Engineer: A phenylalanine on one helix lies at the heart of the site on our target, a helix-turn-helix protein.

The target sequence is: MDYDKPLTKKQCELFAFMLKQKRIVNKVTLKELGSKLGYSIATISNWENLKSAPDLYNVEDVATYFNLPLNVFIGEG

The starting nanobody is: EVQLLESGGGEVQPGGSLRLSCAASGFTISNYWMSWYRQAPGKQREWVSTILTGGTLLYAESVKGRFTISRDNAKNTLYLQMSSLRAEDTAVYYCAAILDTSGDDSDDSEGDEVYWGQGTLVTVKP

Predicted complex (target, then binder):
Amino acid sequence: MDYDKPLTKKQCELFAFMLKQKRIVNKVTLKELGSKLGYSIATISNWENLKSAPDLYNVEDVATYFNLPLNVFIGEG
Amino acid sequence: EVQLLESGGGEVQPGGSLRLSCAASGFTISNYWMSWYRQAPGKQREWVSTILTGGTLLYAESVKGRFTISRDNAKNTLYLQMSSLRAEDTAVYYCAAILDTSGDDSDDSEGDEVYWGQGTLVTVKP
């Protein structure tokens, strides 16, 4: 896994969708997620709205929070 | 009033194909993220596929290469073309829309909602 490589546009889009979907389904607010992971509400909101790109470390934090594999959020390909 | 109505479910042999439709009313589907989910008996509802407003197609790994999501904006209808069907694809399939009404203004996203259809049953025979 190359953590220095920027995520592709499609990976960012999948991450944004899965982050929002998992957050809504589990009834987790932006504030709660941000407090647990050390991110501002704005940072998470910007990922969900495709206003900024996460790095792989950000994706790992989110995946770990939801107890899901990394590939749920950015795919395998 | 937002409504999603799925159709096209039925029984099919393994390896077969089926096309699901979701007729939407009360909103324009091209303006929103549109998705398919499914729920097998005794299991949690799982994500299958999404088409984003810009046309990007997203798929769960379990269906990649076998299922194709598409939409017809003139008919306001979402589709799921399923092929190479397997017994594990047996489920009630749901159309869903994420309608973002909250904006980005606070520490809460309670205006974000997922609207669900009633579901259509797909049975892949043993």

How do they meet?

Analyst: Every structure and outcome here is a computed prediction, with no measured affinity behind it. Numbering is sequential along each chain, without an antibody scheme. That target residue, Phe17, is surrounded by the binder's Trp33, Trp47, Thr50, Leu58 and Ile98. CDR2 meets target Lys10 and Glu13, while Asp100 and Asp112 in CDR3 form salt bridges with target Lys20 and Arg23, respectively.

Engineer: What does D104S do in the binder's CDR3?

Analyst: It ties with the start, which remains the running best. The aspartate only grazes target Ser45, Asn49 and Lys51, and serine makes no lasting contact, so there seems little to lose.

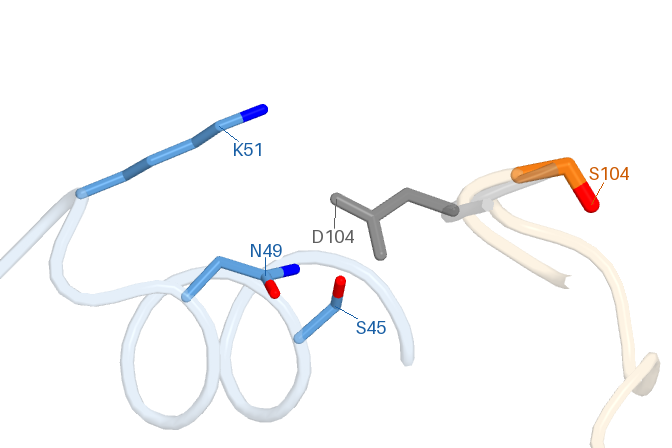
D104S is shown with the old side chain gray, the new one orange, and target Ser45, Asn49 and Lys51 blue. Only one of the repeated predictions is pictured each time, with dashes for its possible hydrogen bonds; a bond that most other predictions lack is treated as absent in the text.

Engineer: And V114Y, further along CDR3?

Analyst: It performs about the same and is not kept. Tyrosine rests against target Ile24, which valine only brushes. However, binder Ile98 leaves target Phe17 and binder Asp100 loses its salt bridge, possibly offsetting the added packing.

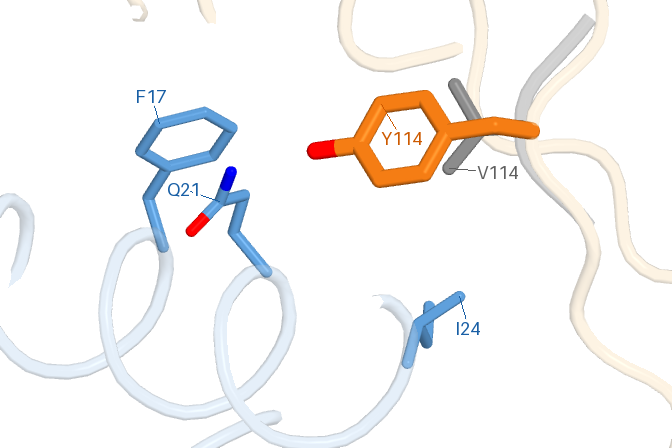
V114Y is shown with target Phe17, Gln21 and Ile24.

Engineer: What about V114I?

Analyst: This design outperforms the start by a wide margin in silico and becomes the running best. Isoleucine packs against both Gln21 and Ile24 of the target. It keeps valine's branched shape and adds one carbon, which probably fills the gap without the bulk of a ring.

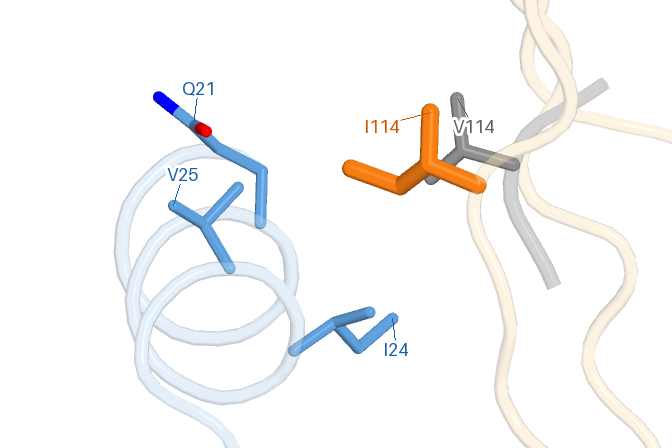
V114I appears beside target Gln21, Ile24 and Val25.

Engineer: How does the neighbouring charge reversal, E113R, fare?

Analyst: It comes out level, so Glu113 stays. Either side chain merely skims target Ile24, suggesting that charge matters little here. A salt bridge that the running best makes between binder Asp104 and target Lys51 disappears at no evident cost.

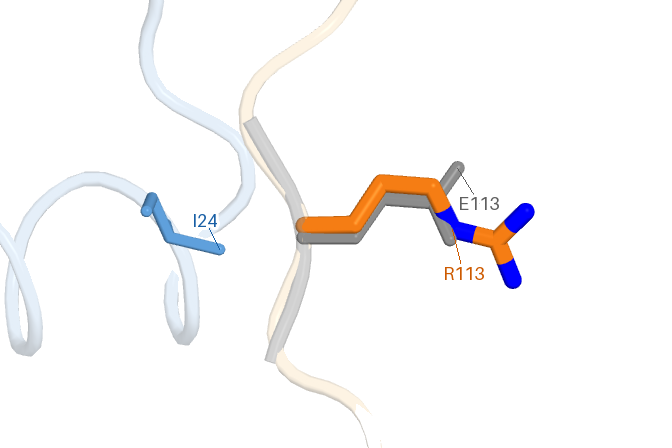
E113R is drawn with target Ile24.

Engineer: What does D104S do with Ile114 in place?

Analyst: Again the result is a tie, and the running best stands. Serine gives up the bridge to target Lys51 and finds no other partner. Salt bridges exposed to water often contribute little, which may be the case here.

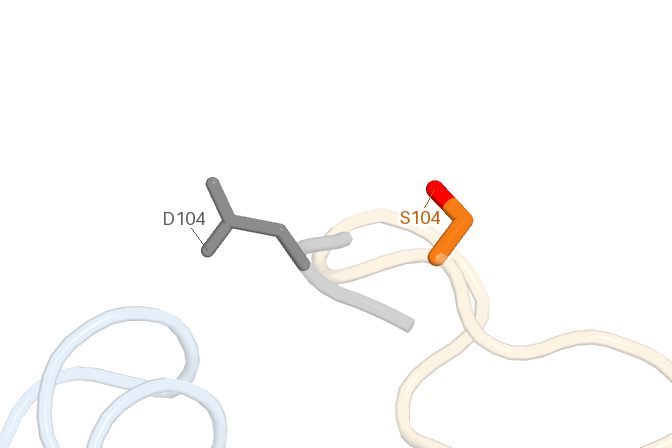
D104S is shown with the old binder laid onto the new pose and no target residue near enough to draw.

Engineer: And L52D, in CDR2?

Analyst: It underperforms severely and is dropped. Leucine lies against target Glu13, whereas the variant has no reliable predicted pose. A plausible cause is that aspartate removes nonpolar packing and puts one negative charge next to another.

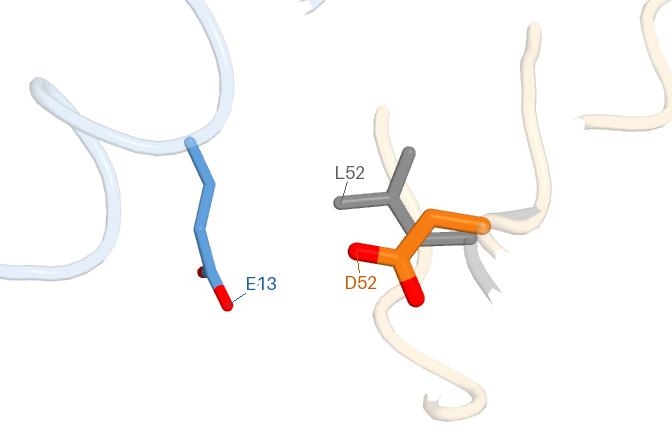
The L52D variant is laid onto the earlier design's pose beside target Glu13.

Engineer: What happens with I114A?

Analyst: Alanine underperforms, so Ile114 stays. The methyl group hardly reaches target Ile24 and no longer packs against Gln21. Other contacts rearrange, with binder Trp116 meeting target Val25, but apparently they cannot make up for the shorter side chain.

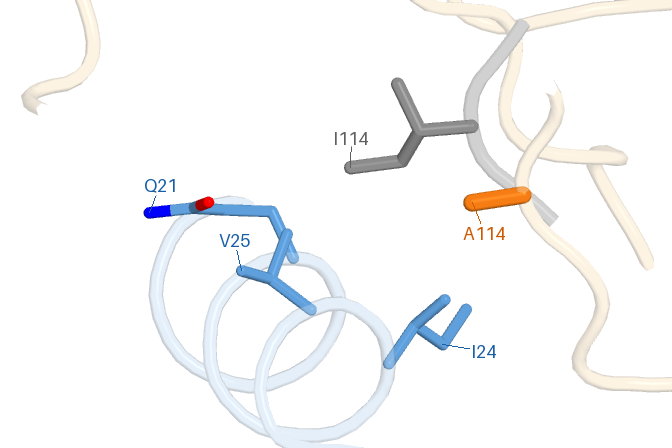
I114A is shown with target Gln21, Ile24 and Val25.

Engineer: How about L52I+I98P+D108Y, across CDR2 and CDR3?

Analyst: The combination falls far below the running best. The original Leu52 contacts target Glu13, Ile98 lies against target Phe17, Lys20 and Gln21, and Asp108 meets target Thr29. The variant cannot be placed with confidence. Proline may distort the base of CDR3, but its effect is not isolated.

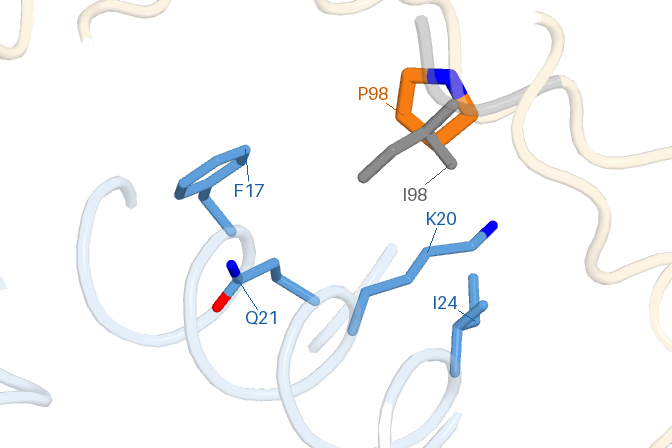
I98P is drawn with target Phe17, Lys20, Gln21 and Ile24.

Engineer: And D104Y+S106Y+D112Y, all in CDR3?

Analyst: That design underperforms and is set aside. Neither Tyr104 nor Tyr106 settles on the target, while Tyr112 packs against target Lys20 and Ile24. The salt bridges to target Lys51 and Arg23 are gone. Since losing the first is tolerated in other designs, the second is the likelier cost, though that is an inference.

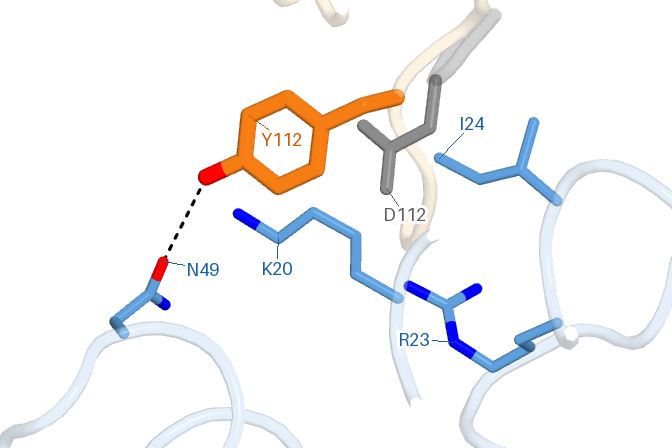
D112Y appears with target Lys20, Arg23, Ile24 and Asn49.

Engineer: What does G103D do in that loop?

Analyst: It makes no appreciable difference, and glycine stays. The glycine backbone hydrogen-bonds to target Asn49, while aspartate holds no stable contact. The neighbouring bridge to target Lys51 also goes, so both links look dispensable.

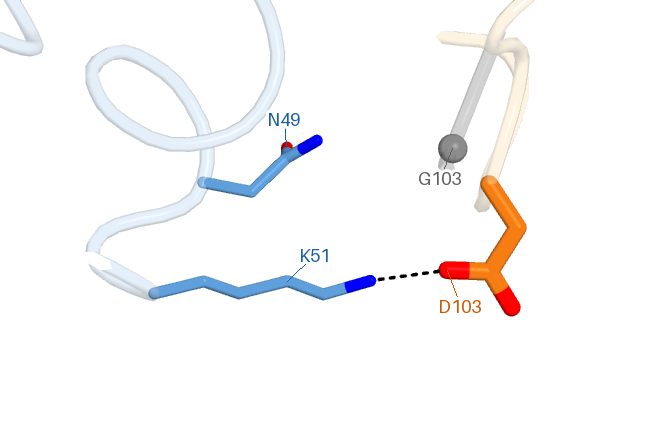
G103D is shown near target Asn49 and Lys51.

Engineer: And T56S, in CDR2?

Analyst: Serine outperforms threonine in silico, giving a new running best. It keeps the hydrogen bond to target Glu13 but sheds threonine's packing against Lys10 and Glu13. Binder Leu58 shifts from target Lys10 to Glu13, and binder Ile114 loses target Gln21. The hydroxyl seems to be the useful part, though the contacts do not clearly explain the gain.

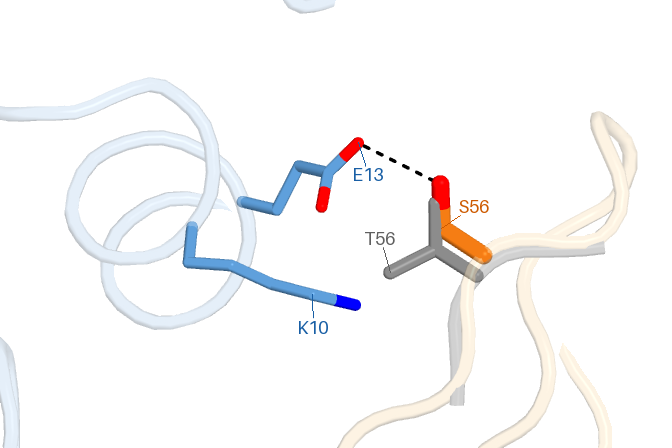
T56S is drawn with target Lys10 and Glu13.

Engineer: How does D107Y fare in CDR3?

Analyst: It matches the running best and is not carried forward. Aspartate only brushes target Ile41, whereas tyrosine lies across Ile41, Ala42 and Ser45. More contact need not mean stronger predicted binding.

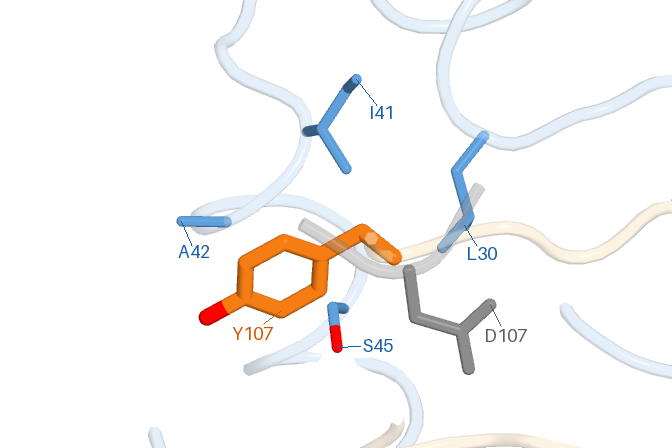
D107Y appears with target Leu30, Ile41, Ala42 and Ser45.

Engineer: What about W33H+S35W+L52N, in CDR1 and CDR2?

Analyst: It underperforms heavily and is discarded. Trp33 covers target Ala16, Phe17 and Lys20, but histidine just grazes Lys20, and Asn52 loses target Glu13. Trp35 presses against target Phe17 and Gln21, where serine scarcely reaches Phe17. The pose shifts, parting binder Tyr37 from Gln21 and binder Ile98 from Phe17. Crowding and lost nonpolar packing could both contribute.

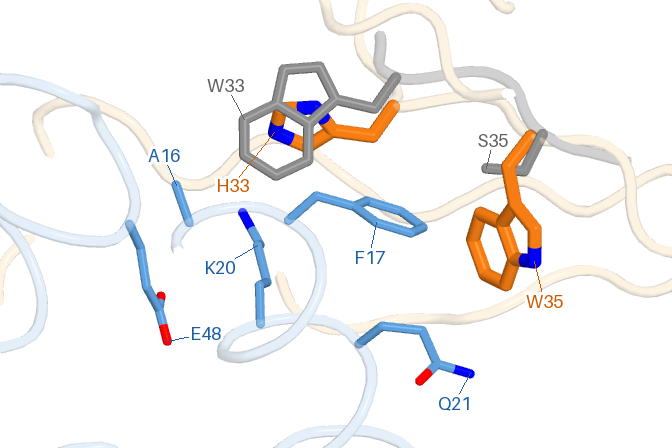
W33H+S35W is shown with target Ala16, Phe17, Lys20 and Gln21.

Engineer: And S56T+D108S+S109N?

Analyst: This one underperforms, leaving the running best unchanged. Thr56 regains its earlier packing, and position 108 stays marginal. Asn109 rests on target Thr29, giving up serine's hydrogen bonds to target Arg23 and the Leu30 backbone. Those losses may matter, but undoing T56S could be enough by itself.

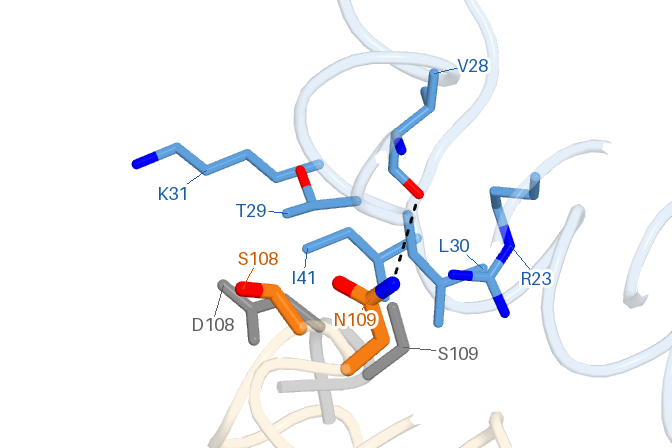
D108S+S109N is drawn with target Arg23, Thr29, Leu30 and Lys31.

Engineer: What comes of T28S+W33F+D104S, in CDR1 and CDR3?

Analyst: It outperforms the running best and takes its place. Phe33 keeps tryptophan's packing against target Phe17 and Lys20 but releases Ala16, and neither new serine has a steady partner. Target Lys20 trades its bridge with binder Asp100 for a hydrogen bond with Thr101. Binder Leu52 reaches target Phe17, while binder Ile98 exchanges Phe17 for Ile24. Its location makes W33F the likeliest contributor, but no design isolates it.

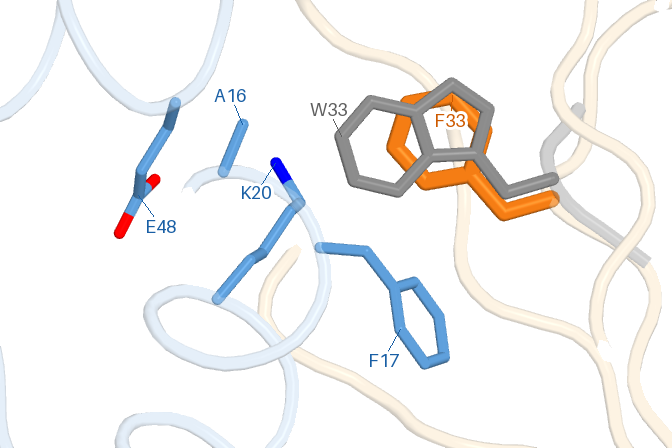
W33F appears beside target Ala16, Phe17, Lys20 and Glu48.

Engineer: How does D107Y do on this background?

Analyst: It is level once more, so Asp107 stays. The aspartate has no persistent contact here, and tyrosine again covers target Ile41, Ala42 and Ser45. That patch seems to offer little reward for a ring.

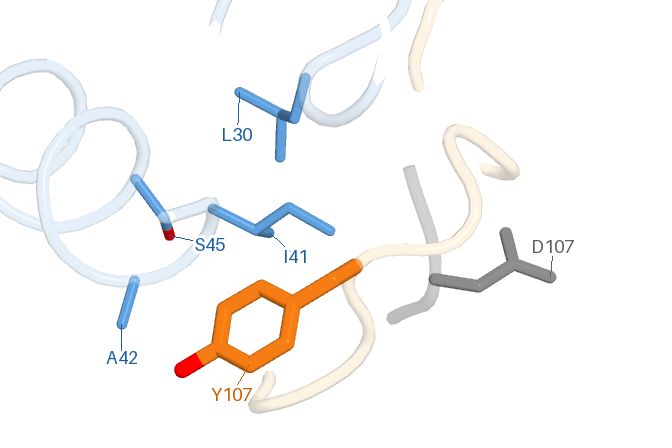
D107Y is shown with target Leu30, Ile41, Ala42 and Ser45.

Engineer: And L58G+I98P+S102K, in CDR2 and CDR3?

Analyst: The design underperforms by a large margin and is dropped. In the running best, Leu58 meets target Glu13, Leu14 and Phe17, Ile98 meets target Lys20, Gln21 and Ile24, and Ser102 meets target Asn49. No trustworthy pose emerges for the variant. Glycine removes a side chain and proline constrains the backbone, so either might undo central packing, and lysine cannot be ruled out.

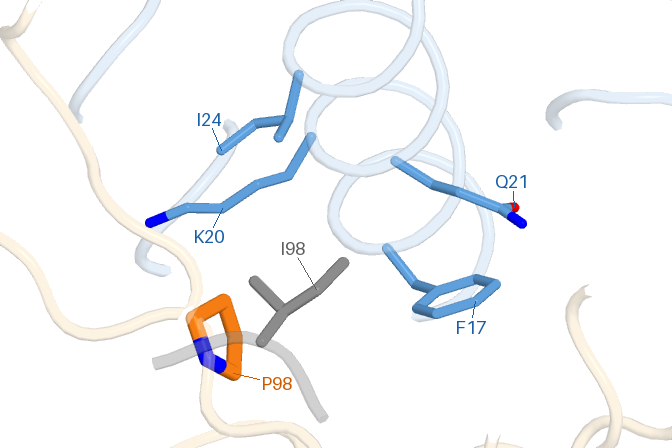
I98P appears with target Phe17, Lys20, Gln21 and Ile24.

Engineer: What about T101N+E113Q+I114V, within CDR3?

Analyst: It underperforms in silico and is not kept. Asn101 preserves the hydrogen bond to target Lys20, while Gln113 still skims target Ile24 and Val114 still packs against it. Binder Ile98 loses Ile24, and binder Asp107 gains target Lys31. The return to valine is a reasonable suspect given V114I, though the mutations are not separated here.

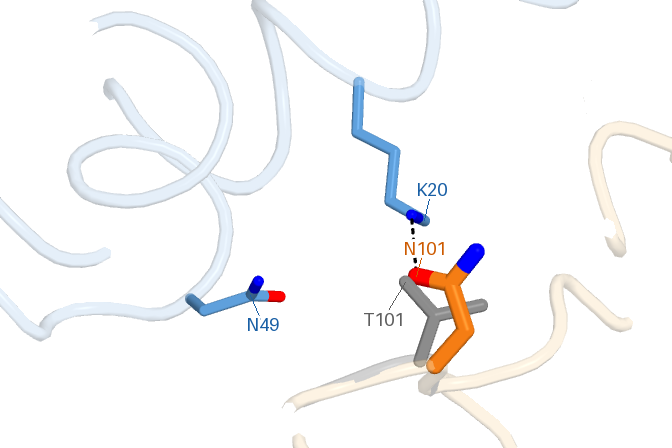
T101N is drawn with target Lys20 and Asn49.

Engineer: Which design is best overall?

Analyst: The one carrying T28S+W33F+T56S+D104S+V114I, which far outperforms the start in silico and has a confidently predicted interface.

Its sequence is: EVQLLESGGGEVQPGGSLRLSCAASGFSISNYFMSWYRQAPGKQREWVSTILTGGSLLYAESVKGRFTISRDNAKNTLYLQMSSLRAEDTAVYYCAAILDTSGSDSDDSEGDEIYWGQGTLVTVKP

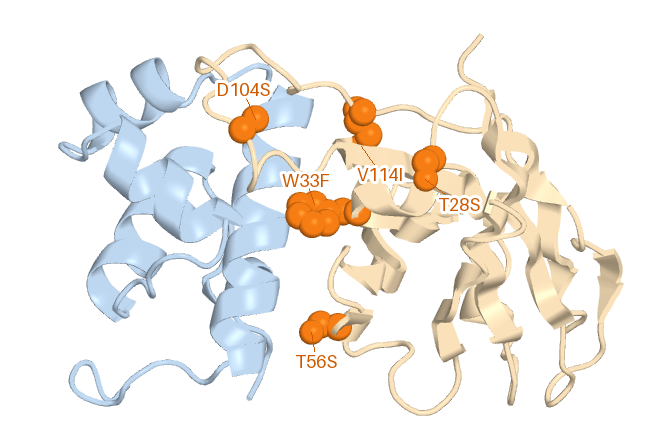
The final complex is shown with the target pale blue, the binder pale orange, and side chains that differ from the start as orange spheres.

Engineer: What does this target want from a binder?

Analyst: The predictions favor a largely nonpolar cradle for target Leu14, Phe17 and Met18, built from an aromatic ring at binder position 33 together with Trp47, Thr50, Leu52 and Leu58. Binder Ile98 and Ile114 extend that packing to target Ile24, and at 114 isoleucine is preferred to alanine, valine or tyrosine.

Around this core, they favor a small hydroxyl side chain at binder position 56 for target Glu13. The best model also has binder Tyr37 and Thr101 hydrogen-bonding to target Gln21 and Lys20, respectively, and binder Asp112 pairing with target Arg23.

They disfavor aspartate at binder position 52, along with combinations that put proline at 98, glycine at 58, tryptophan at 35 or tyrosine at 112. The single mutations at 103, 104, 107 and 113 leave predicted binding about the same, so the fit around the target's Phe17 helix appears to matter most.